The surface covered by this nanobody is a patch of strands and neighboring loops on a DUF3617 domain-containing protein from Crenobacter. The strands present mostly nonpolar side chains, including valines and methionines, while the loops add prolines and polar groups.

The target sequence: MRALIPALFAAALAPAAYAAPTMQPGLWEITTEVTVPGHPGPIPPMRVEQCFTAEQLAKTEHPLPQMQGCTLDDSRRDGDITRWRMHCDNKQGRMSAQGEIRYGPNSYSGGASFTQTVDGKPMTLTHRYQAKRVGVCPKP

The starting nanobody: QVQLQESGGGLVQAGGSLRLSCAASGNTFSLFLMGWYRQAPGKEREFVAAIDDSGDASYADSVKGRFTISRDNAKNTVYLQMNSLKPEDTAVYYCASLFVPYWGQGTQVTVSS

Predicted starting complex, target first:
Amino acid sequence: MRALIPALFAAALAPAAYAAPTMQPGLWEITTEVTVPGHPGPIPPMRVEQCFTAEQLAKTEHPLPQMQGCTLDDSRRDGDITRWRMHCDNKQGRMSAQGEIRYGPNSYSGGASFTQTVDGKPMTLTHRYQAKRVGVCPKP
Amino acid sequence: QVQLQESGGGLVQAGGSLRLSCAASGNTFSLFLMGWYRQAPGKEREFVAAIDDSGDASYADSVKGRFTISRDNAKNTVYLQMNSLKPEDTAVYYCASLFVPYWGQGTQVTVSS
């Protein structure tokens, strides 16, 4: 009597893992350090709180800085990083802006450069961003 | 759009004082960080002072102890008190929004010896 042992082929199921949302909804504290031309170091940081709802993050997982009077020229996501370019027009001409932000579920960090021609010469201002989720959004 | 209008410039003797004002209009986000720059003839525009919406201020080394930046958030107005003025303080002084940079038209300050 020859016993045939059936070969078990384990089908390797690829894990159906989708990356978690880049940012969790909630109340976020955003710290911006501004470096202005002609100052040797950053000006004391500015802090704001912003609520990011689940609805907002479902539409835009990598929210960009909102800047009135600016037009988004390009935005490219590479994993956790979004790189962007904008231009902003005012009475004194055009400012170009570009930045890069790395997003995580409970924090993000990055920077931006803002360049305009002032008196015939380029003048560049920079931002450094750090943000962290600090709680739940306040009720209306 | 942010709009900025400076006033209070003029001619003053060395050792004197002037107070500059900057009336600002625009969205509140753009007015978080306000400041003053100056430009002397033949020179680049240089940083003077900045103030955040909480009243925390920073200064260029050349003006520390002589100049004071302040703001009145109810009036959306930024001030530069300039004391112990020197001839090297002679410049056009520009109010600026510094979170996203916008500039005023400038006001002339002339310090005679």

Residues are numbered sequentially along each chain, not by an antibody scheme. At the outset, the binder's CDR3 loop lies against strand residues such as the target's M95, L125 and H127, and its framework reaches the target's P37 and the stretch from Q116 to M123. Every structure and outcome here is computed, and none has been confirmed by experiment.

Each design makes one mutation in the baseline, the best binder so far, and is compared with it.

## Design 1: L98W

What happens when the binder's L98, in CDR3, becomes tryptophan?

Result: Predicted affinity falls sharply. Leucine rests against the target's V36, but with tryptophan the model cannot place the binder reliably. The large, rigid ring may need more room than this spot offers.

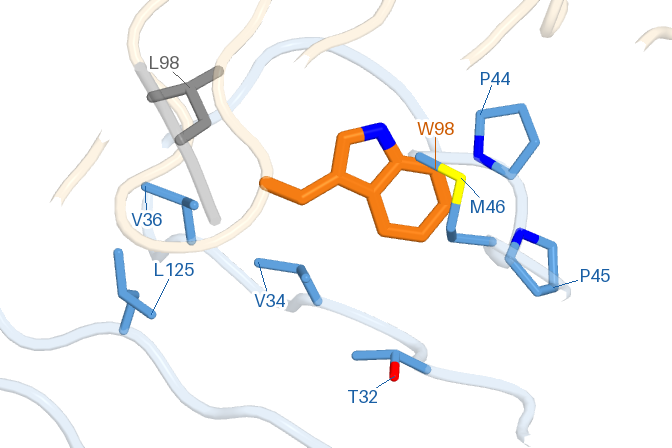
L98W near the target's V34, V36 and L125, with the old side chain in gray, the new one in orange and target residues in blue. Throughout, dashed lines are the polar contacts of just the one model drawn; a bond that most other predictions lack is treated as absent in the text.

## Design 2: Y59N

How does the binder respond to asparagine in place of Y59 in CDR2?

Result: The mutation is predicted to be neutral, and the baseline stays. Tyrosine only grazes the target's H39, and asparagine makes no consistent contact, so there seems to be little to lose.

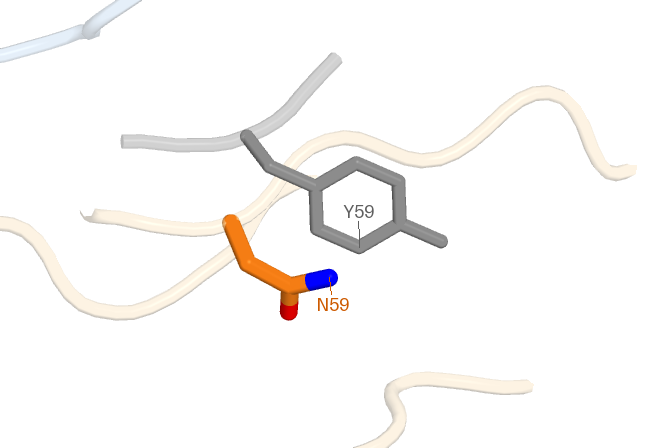
Y59N, with no target residue close enough to be drawn.

## Design 3: F29E

What does glutamate do in place of F29 in CDR1?

Result: It is predicted to destabilize the complex severely. Phenylalanine only brushes the target's Q66, yet the mutant has no dependable binding position. That faint contact does not explain the loss; perhaps the ring supports the shape of CDR1 in a way a charged side chain cannot.

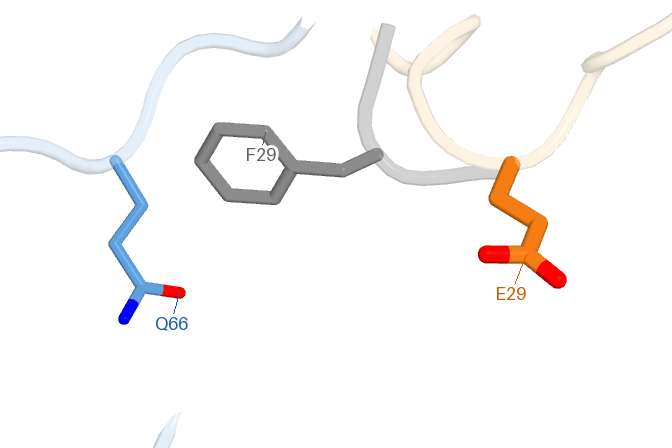
F29E laid onto the earlier design's pose, beside the target's Q66.

## Design 4: L98Y

How does tyrosine fare at position 98 of CDR3?

Result: This design comes out far behind in the prediction. Leucine's contact with the target's V36 gives way to an uncertain placement of the whole binder. Tyrosine is smaller than tryptophan, but its flat ring and hydroxyl may still suit this nonpolar spot poorly.

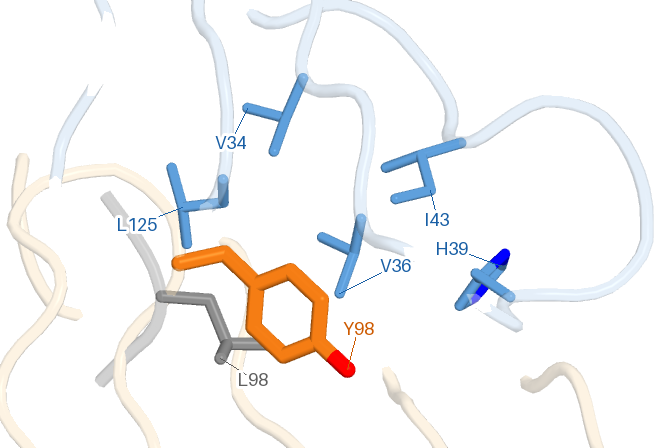
L98Y with the target's V34, V36, H39, I43 and L125.

## Design 5: Y59S

What if Y59 in CDR2 shrinks to serine?

Result: Predicted affinity is about unchanged. The glancing contact with the target's H39 disappears, and nothing steady replaces it. Two small polar substitutes now suggest that this ring contributes little to the interface.

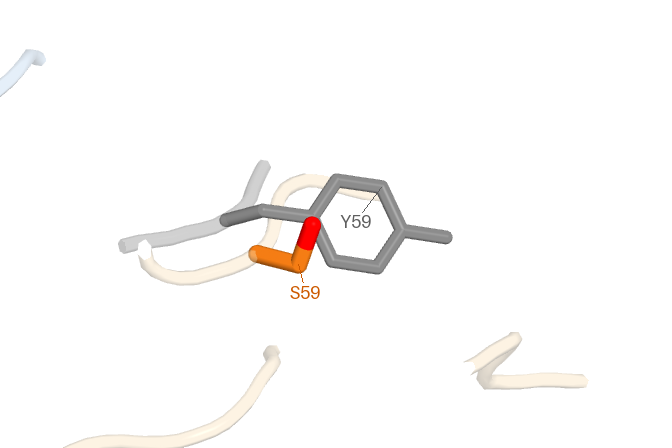
Y59S, with no target residue near enough to appear.

## Design 6: F32L

What follows from replacing F32 in CDR1 with leucine?

Result: Predicted affinity rises substantially, and F32L becomes the baseline. Phenylalanine lies against the target's M46 and V48, whereas leucine only skims M46. Elsewhere, the binder's D52 now meets M46, and its Y102 gains contact with the target's Q92 while losing a hydrogen bond to the backbone of Q68.

The mutated residue itself touches less, so the benefit may be indirect. A smaller nonpolar side chain could let the surrounding loops settle more comfortably.

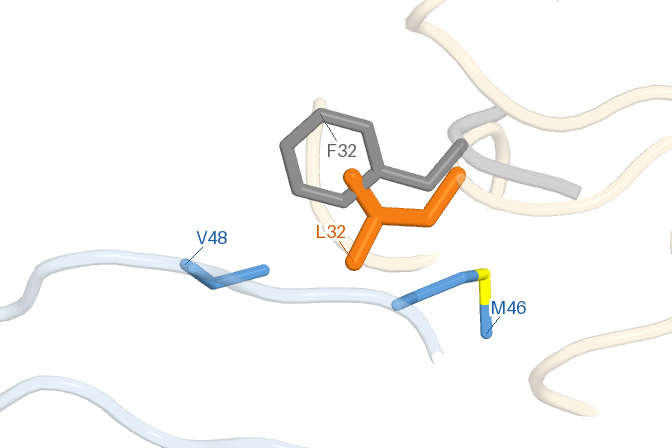
F32L beside the target's M46 and V48.

## Design 7: L31R

What is the effect of arginine at the neighboring CDR1 position, L31?

Result: The mutation is predicted to be deleterious. Neither side chain touches the target consistently, although the binder's S58 loses a hydrogen bond to the target's H39. The contacts give no direct explanation for the setback.

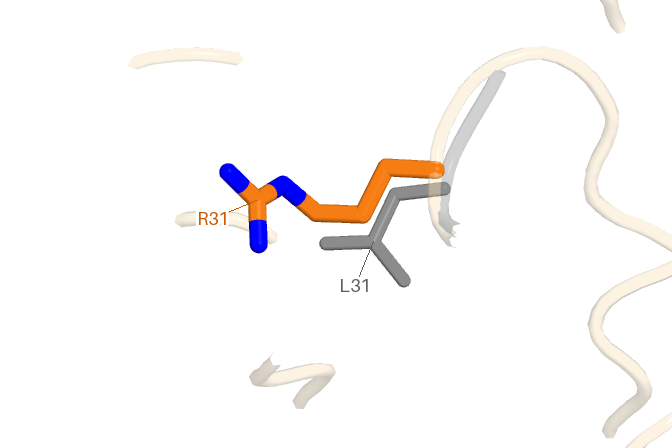
L31R, with no target residue within drawing range.

## Design 8: S58R

And what does arginine do in place of S58 in CDR2?

Result: The design comes out behind in the prediction. Serine hydrogen-bonds to the target's H39. Arginine stretches along the target's H39, I43 and P44 without that bond, and the binder's D52 loses touch with M46. Reaching more residues is apparently poor compensation, perhaps because this loop offers the new charge no acidic partner.

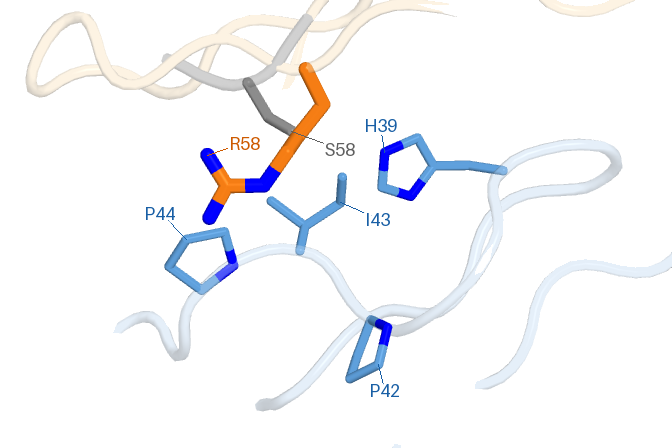
S58R with the target's H39, P42, I43 and P44.

## Design 9: L98F

How does phenylalanine compare with leucine at CDR3 position 98?

Result: It is predicted to be strongly deleterious. F98 keeps the contact with the target's V36, adds L125 and forms a backbone hydrogen bond to H127. Its neighbors, however, give up contacts: the binder's F99 with the target's V34, V100 with M95, and Y102 with Q92. The ring seems to gain its place at the expense of the rest of CDR3.

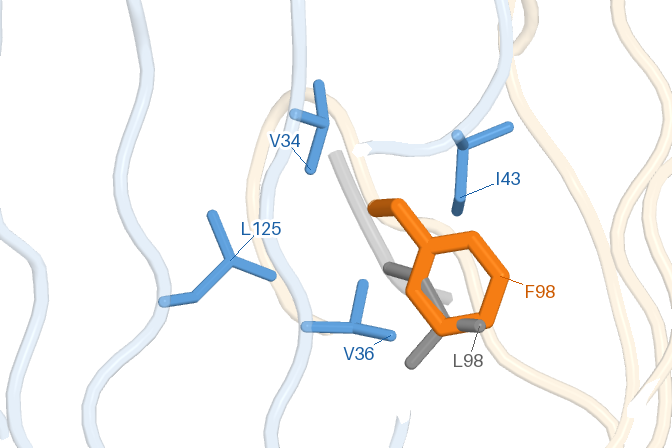
L98F among the target's V34, V36, I43 and L125.

## Design 10: L98M

What about methionine at the same position?

Result: The prediction puts it about level with the baseline, which keeps leucine. Methionine preserves the contact with the target's V36, probably because it is nonpolar, flexible and similar in size. The binder's S58 loses its bond to the target's H39, and Y102 its contact with Q92, at no evident cost. Those particular losses are therefore unlikely to explain earlier setbacks on their own.

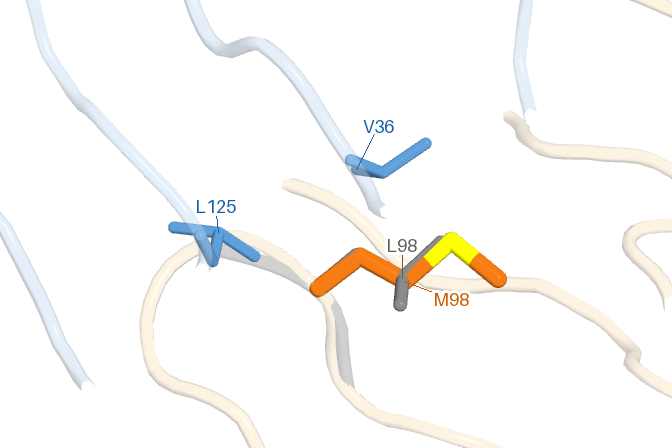
L98M next to the target's V36 and L125.

## Design 11: F99P

What happens if F99 in CDR3 becomes proline?

Result: Predicted affinity drops steeply. Phenylalanine covers the target's T32, V34, M46 and H127 and makes a backbone hydrogen bond to H127. With proline, no trustworthy arrangement emerges. Proline lacks a backbone NH and restricts the chain's shape, so it may disrupt that pairing as well as removing the large side chain.

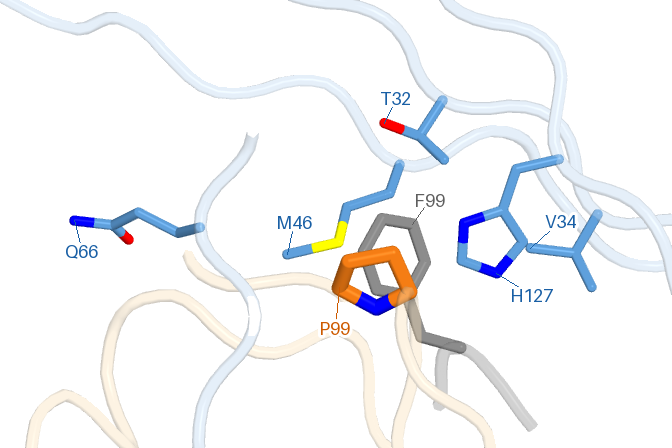
F99P with the target's T32, V34, M46, Q66 and H127.

## Design 12: Y102D

How does aspartate behave in place of Y102 in CDR3?

Result: The mutation is predicted to destabilize the complex greatly. Tyrosine leans on the target's N90 and Q92, while the aspartate variant cannot be positioned with confidence. A short, charged side chain probably cannot replace the broad face that the ring offers this loop.

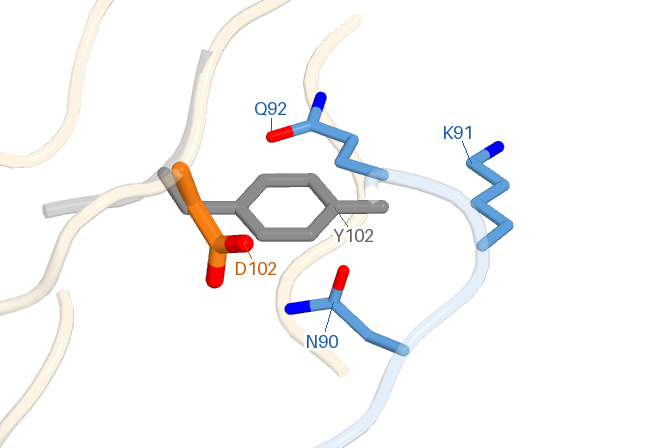
Y102D laid onto the earlier design's pose, near the target's N90, K91 and Q92.

## Design 13: D52N

What changes when D52 in CDR2 becomes asparagine?

Result: The swap is predicted to be beneficial and joins F32L in the baseline. Asparagine retains the contact with the target's M46 and adds hydrogen bonds to the backbone of P44 and P45. The binder's D56 also comes against P44.

Backbone prolines can accept hydrogen bonds through their carbonyls but cannot donate them. Asparagine supplies a donor that charged aspartate lacks, which plausibly explains the gain.

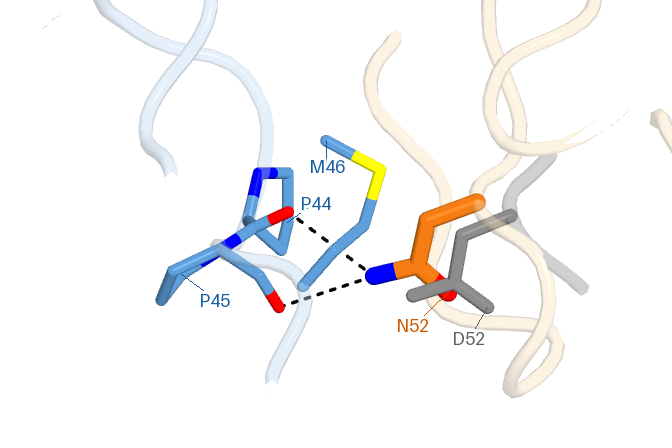
D52N alongside the target's P44, P45 and M46.

## Design 14: L98R

On this baseline, what does arginine do at CDR3 position 98?

Result: It comes out far behind in the prediction. Where leucine nestles against the target's V36, arginine leaves the model without a credible complex. Burying a long, charged side chain in nonpolar surroundings is likely to be costly.

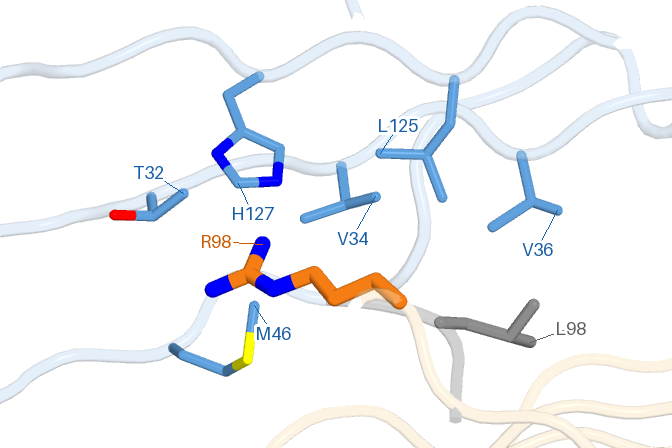
L98R laid onto the earlier design's pose, among the target's V34, V36, M46, L125 and H127.

## Design 15: L98N

How does asparagine, polar but uncharged, fare there?

Result: Predicted affinity falls a long way. N98 loses the target's V36 and only grazes V34 and H127, and the binder shifts. Its Y37 loses a hydrogen bond to the backbone of the target's P37, while N52 parts from M46 and F99 from T32. Avoiding bulk is evidently not enough: this position seems to need a nonpolar side chain too.

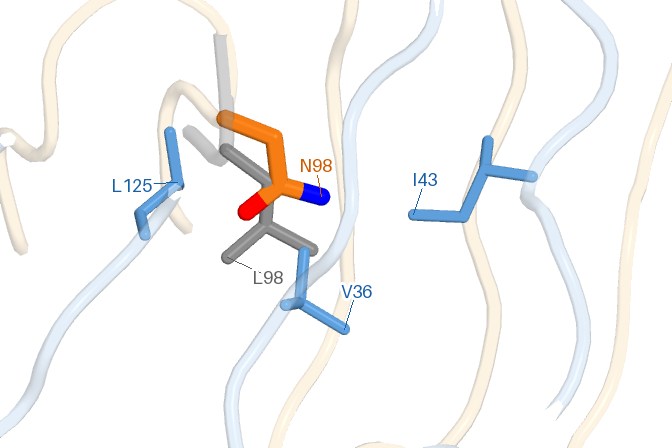
L98N with the target's V36, I43 and L125.

## Design 16: A50M

What comes of lengthening A50 in CDR2 to methionine?

Result: The mutation is predicted to be neutral and is not carried forward. Alanine touches the target's I43, and methionine reaches both I43 and M46, but the binder adopts a different orientation. The added nonpolar contact may be offset by that rearrangement.

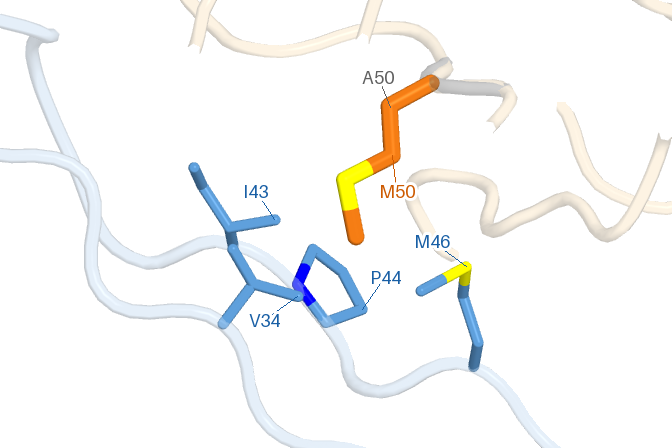
A50M near the target's V34, I43, P44 and M46, with the old binder laid onto the new pose.

## Design 17: F99L

What does leucine do in place of F99 in CDR3?

Result: Predicted affinity holds about steady, so the baseline keeps phenylalanine. Leucine gives up the target's T32 and V34 but retains M46, H127 and the backbone bond to H127. The binder's N52 also loses contact with M46. Set beside F99P, this suggests that backbone pairing and some nonpolar bulk matter more than the aromatic ring.

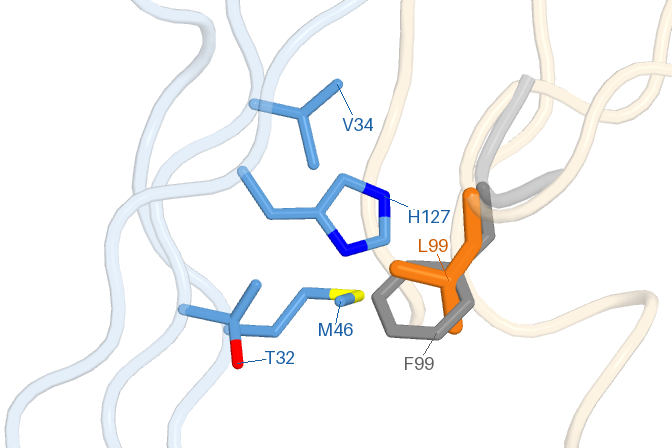
F99L with the target's T32, V34, M46 and H127.

## Design 18: P101F

What happens when P101 in CDR3 becomes phenylalanine?

Result: The mutation is predicted to stabilize the complex and enters the baseline. Proline touches the target's M95, Q116 and L125. Phenylalanine keeps these, extends to P37, F114, M123 and T124, and forms a backbone hydrogen bond to Q116. The ring appears to fill a roomy nonpolar site, and removing proline frees a backbone NH.

Elsewhere, the binder's Q1 gains contact with the target's Q68, and W103 with Q92. The design comes out ahead despite losing the binder's R45 salt bridge to D119, the N52 bond to the P45 backbone and the V100 contact with M95.

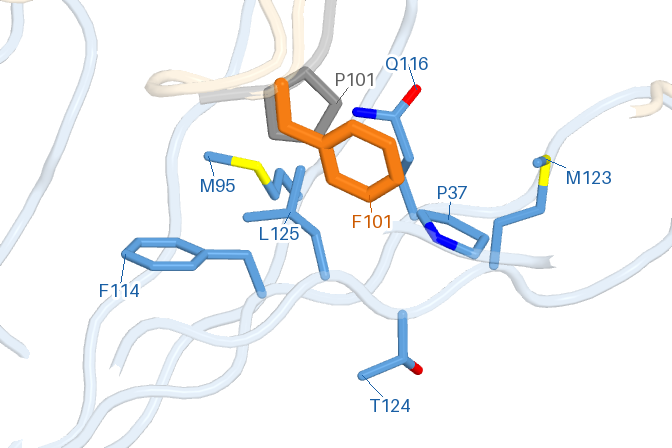
P101F among the target's P37, M95, F114, Q116, M123, T124 and L125.

## The final design

The best design overall combines F32L, D52N and P101F. It comes out far ahead of the starting nanobody in the prediction, with a confidently modelled interface.

Its sequence: QVQLQESGGGLVQAGGSLRLSCAASGNTFSLLLMGWYRQAPGKEREFVAAINDSGDASYADSVKGRFTISRDNAKNTVYLQMNSLKPEDTAVYYCASLFVFYWGQGTQVTVSS

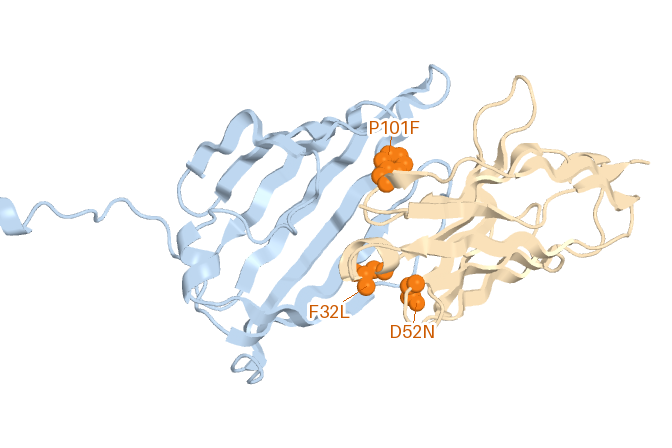
The whole final complex, with the target in pale blue, the binder in pale orange and the side chains that differ from the start as orange spheres.

## What this target wants

The predictions favor a CDR3 fitted closely to the target's nonpolar strands. Binder position 98, against the target's V36, prefers leucine or methionine. Position 99 takes phenylalanine or leucine, with its backbone paired to the target's H127. Position 101 has room for phenylalanine near the target's M95, F114 and L125, and tyrosine at 102 suits the target's N90 and Q92.

Around this core, the predictions favor leucine over phenylalanine at binder position 32 and asparagine over aspartate at 52, beside the target's P44 to M46. F29 and S58 are worth keeping, while 50 and 59 tolerate the changes tried. The binder's framework residues Y37, Q39, E44, R45, F47 and W103 also line the modelled interface, though no mutation tests them.

The changes the predictions disfavor are aromatic, polar or charged side chains at binder position 98, proline at 99, glutamate at 29, aspartate at 102, and arginine at 31 or 58. Extra contacts at one residue appear to help only when the surrounding loops can accommodate them.